# Designing a minibinder against an ArnR1-like winged helix-turn-helix protein

The target is an ArnR1-like winged helix-turn-helix domain-containing protein from a Thorarchaeota archaeon.

Target sequence: MSRKKVYRSKMRILADMMRAVQEAGVEGAGPTKILYAANLSHDRLTQYLEELLEKELITILDSNCSNKTYLLTDKGREFLREFVKVERFSEAFGIEI

Starting binder: SSEQIEALKEFLESIGDVLNLGDPEMQELFSEGIKKLLSNENLISKYPPEIREKLMQIKDLLGGGNPDDKEEILKILDEVIEILENQ

In silico complex, binder last:
């Protein structure tokens, strides 16, 4: 509710999504978990999932079509590792990102 | 503060790490956010002119897309980190 006016950077949105995937571990994260964790609309979820897949930051753990789940790639883990440093800087200086 | 200095050093190291990966997609994803952070006037005003000038140079070079700029950025990053370590 109170967060509708704050626009996150694309970097932060992608990081929020990947963090949700990371937290799910080896079982992977489904789209609903990512949607909720990253506070996205359905259209935004679809758009950014496609981008994360295209950039190979996540991959699909899909044993059947009805239960798509996503896993973090090594590249995605690398992105999050560097993002944490940016996030800590942002927090230490009180700057929104 | 000591916490802010360490956070700035880690941030500068992250810029270097992203550049050294040699992955243009990774650099693109980080570049807009990094430049926005380096443009923050409250951050810039906290540091002496020498550091401020170098941070502005890094910002200006980051979006250039010129491969020759990578080595210049890395050099400036090392210079700022060295200054911060001597404080």
């Amino acid at each position: 509710m109170s967060r509708k006016k704050v626009y996150r950077s694309k970097m932060r949105i992608l990081a929020d999504m990947m963090r949700a995937v990371q937290e799910a571990g080896v079982e992977g994260a489904g789209p609903t978990k990512i949607l909720y964790a990253a506070n996205l609309s359905h259209d935004r979820l679809t758009q950014y999932l496609e981008e994360l897949l295209e950039k190979e930051l996540i991959t699909i753990l899909d044993s059947n079509c009805s239960n798509k789940t996503y896993l973090l790639t090594d590249k995605g883990r690398e992105f999050l590792r560097e993002f944490v440093k940016v996030e800590r800087f942002s927090e230490a200086f009180g700057i929104e990102i | 503060s000591s916490e802010q200095i360490e956070a700035l050093k880690e941030f500068l190291e992250s810029i270097g790490d992203v550049l050294n990966l040699g992955d243009p997609e990774m650099q693109e994803l980080f570049s807009e956010g990094i430049k926005k952070l380096l443009s923050n006037e409250n951050l810039i005003s906290k540091y002496p002119p020498e550091i401020r000038e170098k941070l502005m140079q890094i910002k200006d070079l980051l979006g250039g897309g010129n491969p020759d700029d990578k080595e210049e950025i890395l050099k400036i990053l090392d210079e700022v980190i060295e200054i911060l370590e001597n404080q």

All structures and binding outcomes here are computer predictions, and none has been measured in an experiment.

## Helix 2 and its flanking loops

The first mutant is p.Asp23Leu/p.Glu25Asp. The binder's Asp23, in a loop, and Glu25, in helix 2, both form salt bridges with the target's Lys75, and Glu25 also touches Lys55. Predicted binding is essentially unchanged, so the starting design stays. In a shifted pose, Leu23 lies against Lys75 and Phe79, while Asp25 pairs with Lys55 but sits near the like-charged Glu51. Gains and losses may cancel.

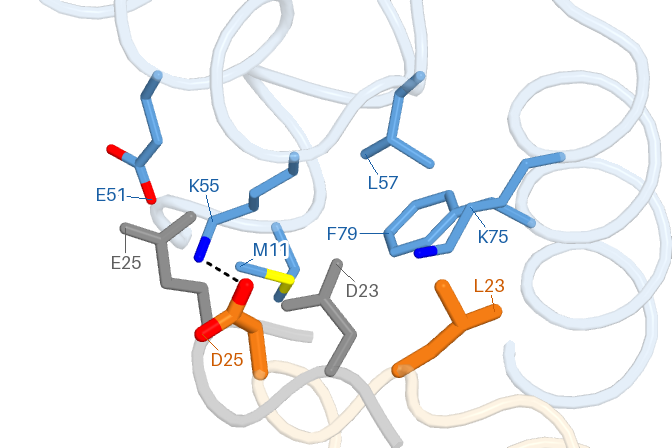
p.Asp23Leu/p.Glu25Asp near target Lys55, Lys75 and Phe79, with the old binder laid onto the new pose, old side chains gray, new ones orange and target residues blue. These views use one predicted model apiece and draw its polar contacts as dashes; a bond that most other predictions lack is treated as absent in the text.

In p.Leu8Val/p.Leu37Tyr, two binder leucines change. Leu8, in helix 1, touches the target's Phe89 and Phe93; Leu37, in helix 2, touches Phe89, Ile95 and Ile97. Predicted binding is far weaker. The binder cannot be placed reliably, so no new contacts explain why, though tyrosine may be too bulky and polar for this greasy patch.

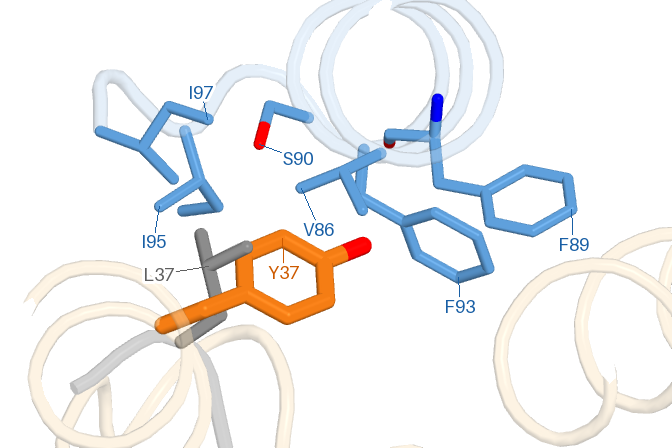
p.Leu37Tyr with target Phe89, Ile95 and Ile97.

Next comes p.Met26Arg/p.Asn40Lys. Met26, in helix 2, rests on the target's Lys75 and Phe79, and the loop residue Asn40 meets Ile95. The pair is predicted to impair binding severely. Again the binder's position is uncertain, but positive charges plausibly suit neither these hydrophobic neighbors nor Lys75.

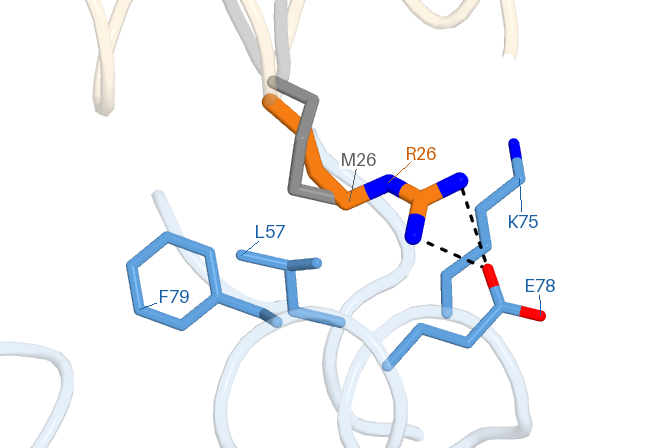
p.Met26Arg with target Lys75 and Phe79.

With p.Gln4Lys/p.Phe30Tyr, both helices change. Gln4, early in helix 1, hydrogen-bonds to the target's Ala92 backbone and touches Phe93. Phe30, in helix 2, nestles among Met11, Phe79, Glu82, Phe83 and Val86. This mutant ranks lower. Lys4 loses the hydrogen bond, and Tyr30 gains one to the Glu82 backbone but loses Phe83. A hydroxyl may fit poorly in this largely nonpolar pocket, though either mutation could be responsible.

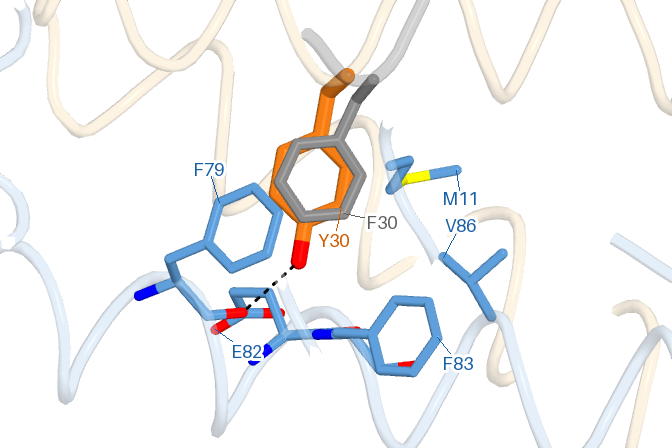
p.Phe30Tyr among target Met11, Phe79, Glu82, Phe83 and Val86.

## Around the target's Glu82 and Ile95

The mutant p.Asp17Asn/p.Leu29Ile alters Asp17, in helix 1, which pairs with the target's Lys85 but lies close to the negative Glu82. Leu29, in helix 2, touches Leu14, Lys55 and Phe79. Predicted binding is stronger, and this becomes the best design so far. Asn17 gives up the salt bridge and hydrogen-bonds to Glu82, while Ile29 keeps leucine's partners and adds Met11. Relief of charge repulsion and fuller packing could both contribute.

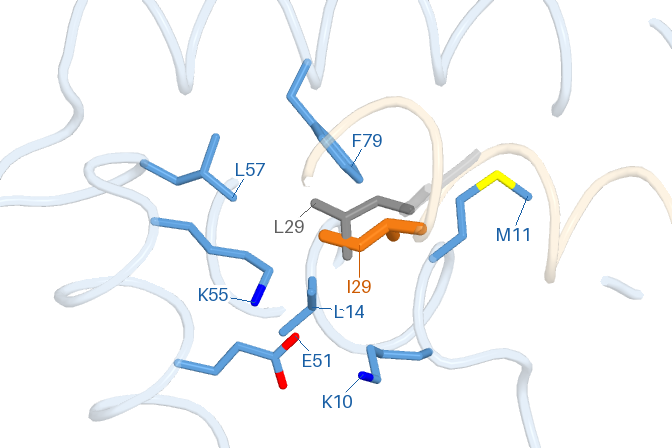
p.Leu29Ile with target Met11, Leu14, Lys55 and Phe79.

On that new background, p.Gln4Trp/p.Leu37Val replaces the glutamine bonded to the target's Ala92 and the leucine touching Phe89, Ile95 and Ile97. Predicted binding is reduced. Trp4 keeps Phe93 but loses the hydrogen bond, and Val37 no longer reaches Ile97, suggesting that valine is too short here.

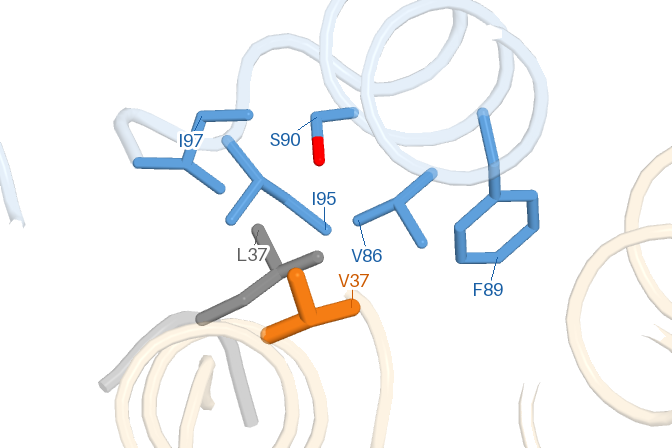
p.Leu37Val with target Phe89, Ile95 and Ile97.

The same leucine changes in p.Leu37Met/p.Lys46Gln, along with Lys46, which leans on the target's Phe93 from helix 3. The mutant ranks about level with the best design so far and is not kept. Met37 retains leucine's partners and adds Val86 and Ser90, and Gln46 hydrogen-bonds to the Phe93 backbone. A long, flexible nonpolar chain seems acceptable at 37, but the extra contacts bring no evident benefit.

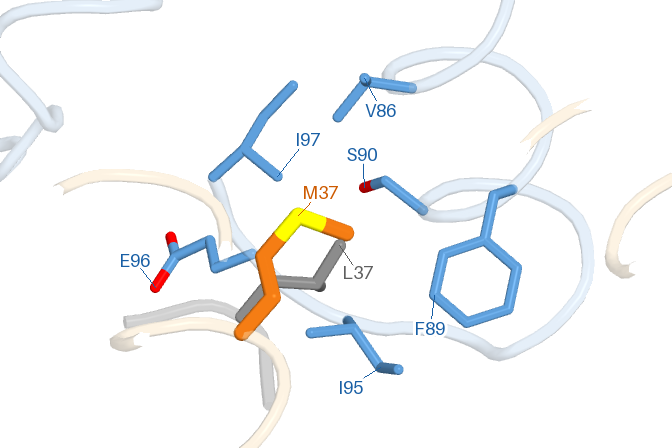
p.Leu37Met with target Val86, Phe89, Ser90, Ile95 and Ile97.

In p.Gln4Glu/p.Ser14Gly, the glutamine beside the target's Ala92 and Phe93 changes together with Ser14, a helix 1 residue that touches Lys85 and hydrogen-bonds to Glu82's backbone and side chain. Predicted binding falls sharply. Glu4 keeps only Phe93, and Gly14 hardly reaches either partner. Glycine removes the hydrogen-bonding hydroxyl and may also loosen the helix.

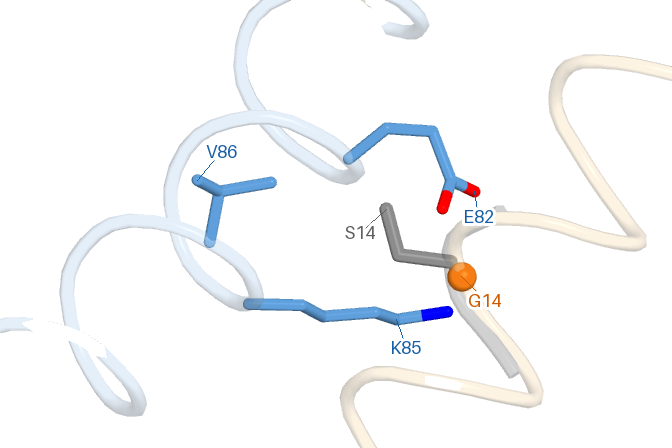
p.Ser14Gly with target Glu82 and Lys85.

## The patches at the target's Phe89 and Met11

Two helix 1 residues change in p.Leu8Asp/p.Phe11Leu: Leu8, now touching only the target's Phe89, and Phe11, touching Val86 and Phe89. Predicted binding is about the same, and neither mutation is adopted. Asp8 only grazes Phe89 and Phe93, while Leu11 preserves phenylalanine's contacts. Leucine at 8 therefore seems dispensable, at least in this pairing.

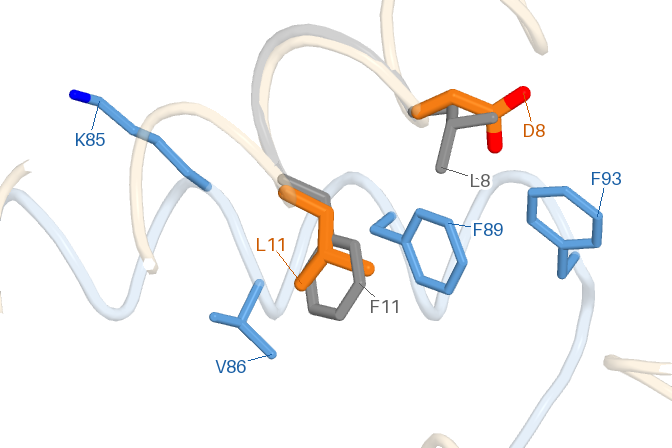
p.Leu8Asp/p.Phe11Leu with target Val86, Phe89 and Phe93.

Over in helix 2, p.Ile29Ser/p.Glu32Lys replaces the isoleucine set among the target's Met11, Leu14, Lys55 and Phe79, and a glutamate that brushes Lys10. This mutant ranks far lower. Ser29 just skims Met11, and Lys32 has no lasting partner. Lost hydrophobic packing at 29 is a likely cause.

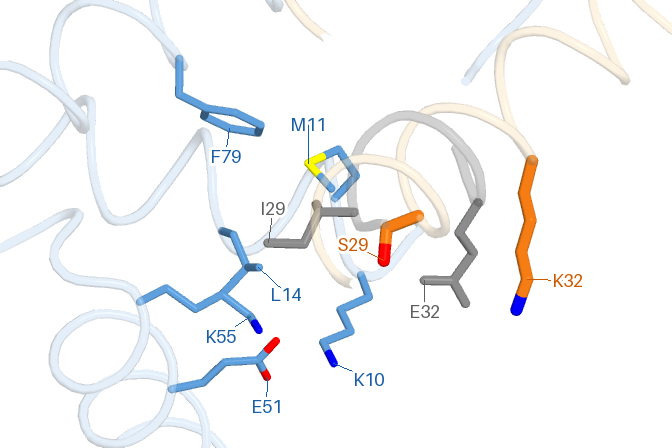
p.Ile29Ser/p.Glu32Lys with target Lys10, Met11, Leu14, Lys55 and Phe79.

The mutant p.Phe11Leu/p.Ile29Asp changes that same isoleucine and the phenylalanine lying on the target's Val86 and Phe89. Predicted binding is much weaker. The pose shifts, and although Leu11 keeps its partners, Asp29 meets only Ser9. Since Leu11 was tolerated earlier, suspicion falls on putting a charge into the hydrophobic site.

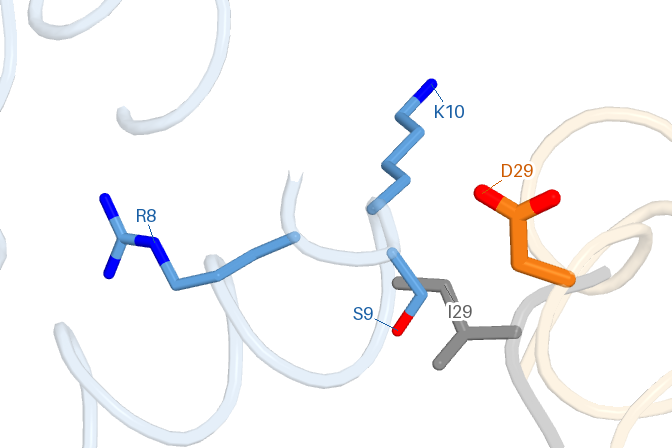
p.Ile29Asp near target Arg8, Ser9 and Lys10, with the old binder laid onto the new pose.

Two earlier mutations meet in p.Gln4Glu/p.Glu32Lys, replacing the glutamine bonded to the target's Ala92 and the glutamate near Lys10. Together they are predicted to impair binding. Glu4 touches Phe93 but cannot donate the hydrogen bond, and Lys32 makes no stable contact. The loss is smaller than when these mutations accompanied Gly14 or Ser29, which suggests that those two did harm of their own.

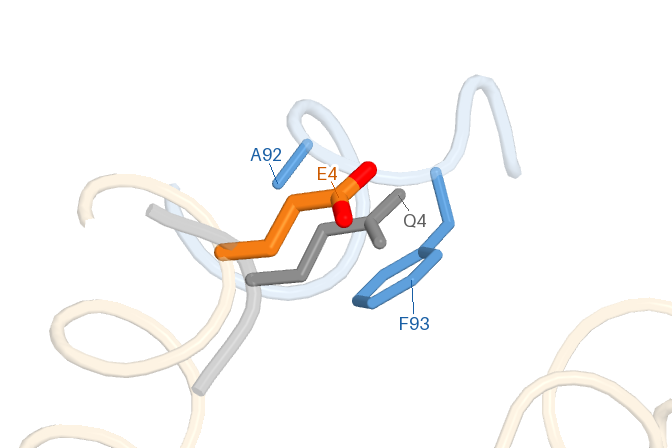
p.Gln4Glu with target Ala92 and Phe93.

In p.Leu8Trp/p.Leu12Lys, helix 1 exchanges the leucine touching the target's Phe89 and another with no regular target contact. Predicted binding is improved, making this the best design so far and the basis for what follows. Trp8 spans Phe89 and Phe93, while Lys12 stays clear of the target. The broad aromatic ring plausibly covers this patch better, though an indirect contribution from Lys12 cannot be excluded. The gain comes despite Gln4 losing its bond to Ala92, and Ser14 its bond to the Glu82 side chain.

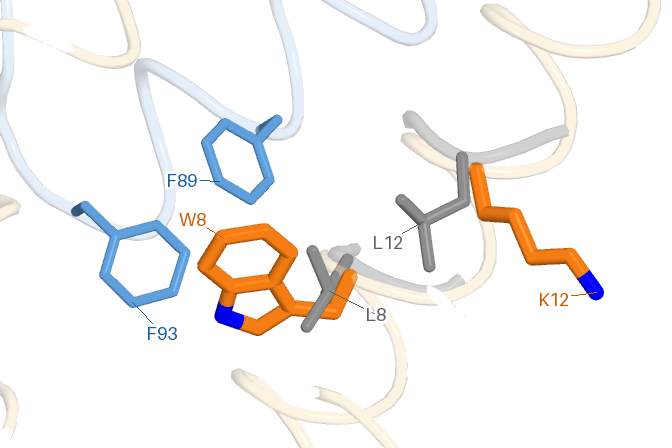
p.Leu8Trp/p.Leu12Lys with target Phe89 and Phe93.

## Small residues on helices 1 and 2

The mutant p.Leu21Ile/p.Gly33Asp changes Leu21, which touches the target's Glu78 from helix 1, and Gly33, which skirts Ser9 and Met11 from helix 2. Predicted binding is greatly reduced. Ile21 keeps Glu78, and Asp33 hydrogen-bonds to Ser9 and the Met11 backbone. However, the binder's Lys36 loses its bond to the target's Tyr7 backbone, and Leu37 loses Ile97. A side chain at 33 may wedge helix 2 away from the surface.

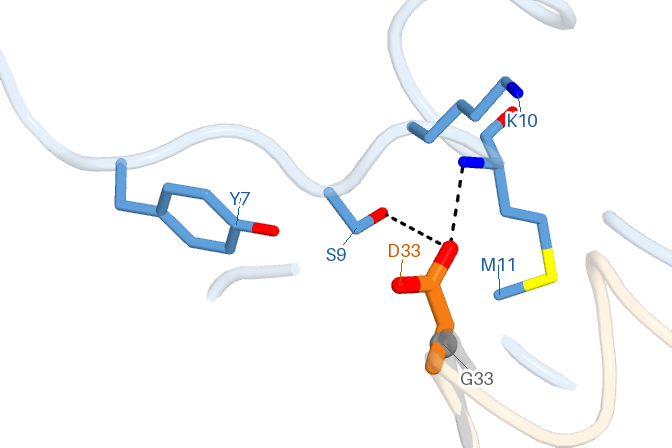
p.Gly33Asp with target Tyr7, Ser9, Lys10 and Met11.

Within helix 1, p.Ala7Leu/p.Ser14Gly replaces an alanine against the target's Phe89 and the serine that touches Lys85 and bonds to the Glu82 backbone. It ranks much lower. Leu7 adds Ala92, but Gly14 scarcely meets its neighbors, and the binder's Gln4 and Trp8 both lose Phe93. Crowding at 7 may compound the missing hydrogen bond.

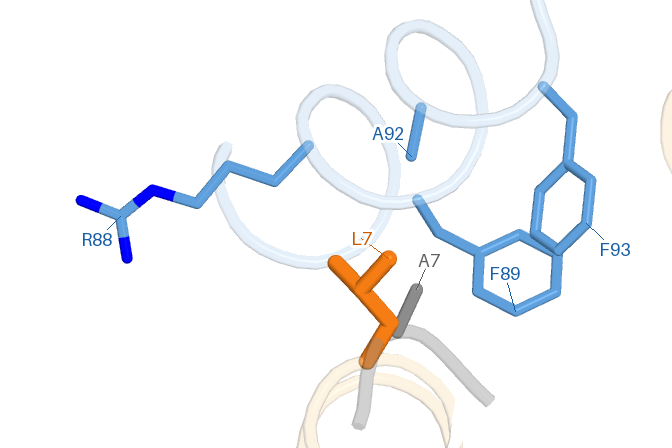
p.Ala7Leu with target Arg88, Phe89, Ala92 and Phe93.

The alanine on the target's Phe89 changes again in p.Ala7Leu/p.Ile29Asp, alongside the isoleucine contacting Met11, Leu14, Lys55 and Phe79. The predicted loss of binding is large. Leu7 touches Arg88 and Phe89, and Trp8 again loses Phe93. Asp29 forms a salt bridge with Lys10, apparently a poor substitute for isoleucine's packing. Because Leu7 appears only with other suspect mutations, its own cost is unclear.

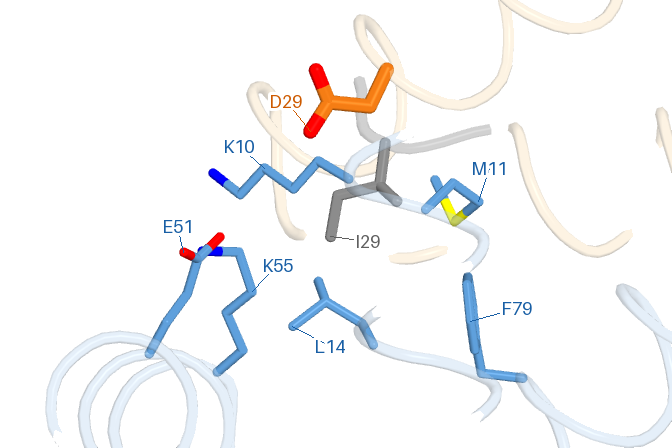
p.Ile29Asp with target Lys10, Met11, Leu14, Lys55 and Phe79.

## The edge at the target's Lys85 and Arg88

Two helix 1 glutamates change in p.Glu10Asp/p.Glu13Lys. Glu10 touches the target's Lys85 and forms a salt bridge with Arg88, while Glu13 pairs with Lys85. Predicted binding is weaker. Both bridges disappear, probably because aspartate is too short and lysine carries the same charge as this edge.

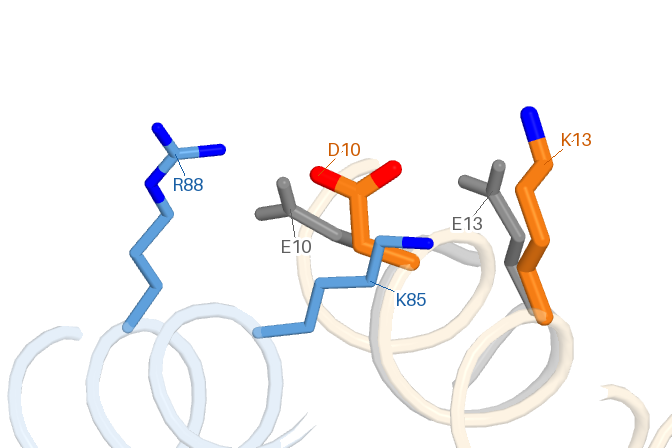
p.Glu10Asp/p.Glu13Lys with target Lys85 and Arg88.

In p.Glu10Tyr/p.Lys46Ile, the glutamate paired with the target's Arg88 changes along with the lysine on Phe93. This mutant ranks below the best design so far. Ile46 keeps Phe93, but Tyr10 only brushes Lys85 and Arg88, so the lost salt bridge is the likelier cause.

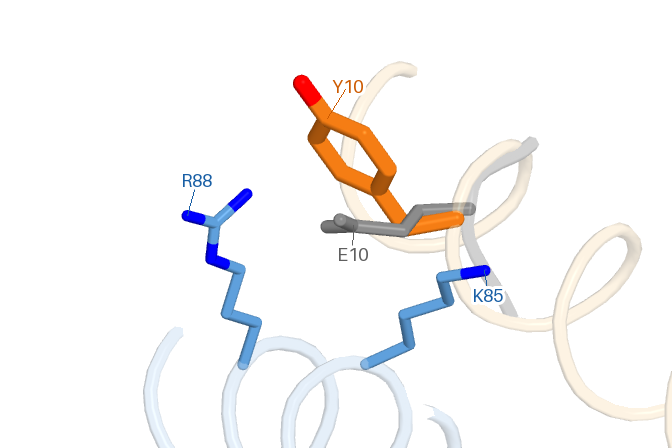
p.Glu10Tyr with target Lys85 and Arg88.

## What this target wants

The best design overall carries p.Leu8Trp/p.Leu12Lys/p.Asp17Asn/p.Leu29Ile. Its predicted binding is far stronger than the starting design's, and its interface is modelled with confidence.

Final binder: SSEQIEAWKEFKESIGNVLNLGDPEMQEIFSEGIKKLLSNENLISKYPPEIREKLMQIKDLLGGGNPDDKEEILKILDEVIEILENQ

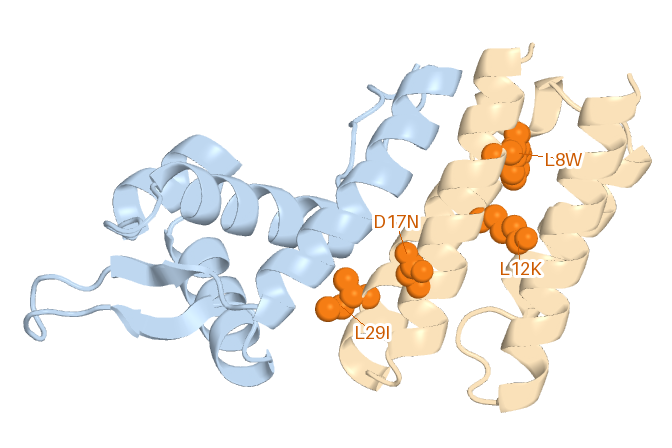
The final complex, with the target pale blue, the binder pale orange and side chains that differ from the start as orange spheres.

Since mutations came in pairs, individual roles remain inferences. The predictions favor hydrophobic coverage of two patches. Around the target's Met11, Leu14 and Phe79, the binder supplies Met26, Ile29 and Phe30. Around Phe89, Phe93, Ile95 and Ile97, it supplies Trp8, phenylalanine or leucine at 11, and leucine or methionine at 37.

Along helix 1, the predictions favor polar partners: Ser14 and neutral Asn17 for the target's Glu82, and glutamates at 10 and 13 for Arg88 and Lys85. They also support keeping Gln4, and keeping Gly33 and perhaps Ala7 small.

The changes to avoid, by these predictions, are polar or charged residues at 29, glycine at 14, aspartate at 33 and loss of Glu10's salt bridge. Arginine at 26, tyrosine at 30 or 37 and valine at 37 are also suspect. Extra hydrogen bonds and salt bridges seem to be poor trades when they cost hydrophobic packing.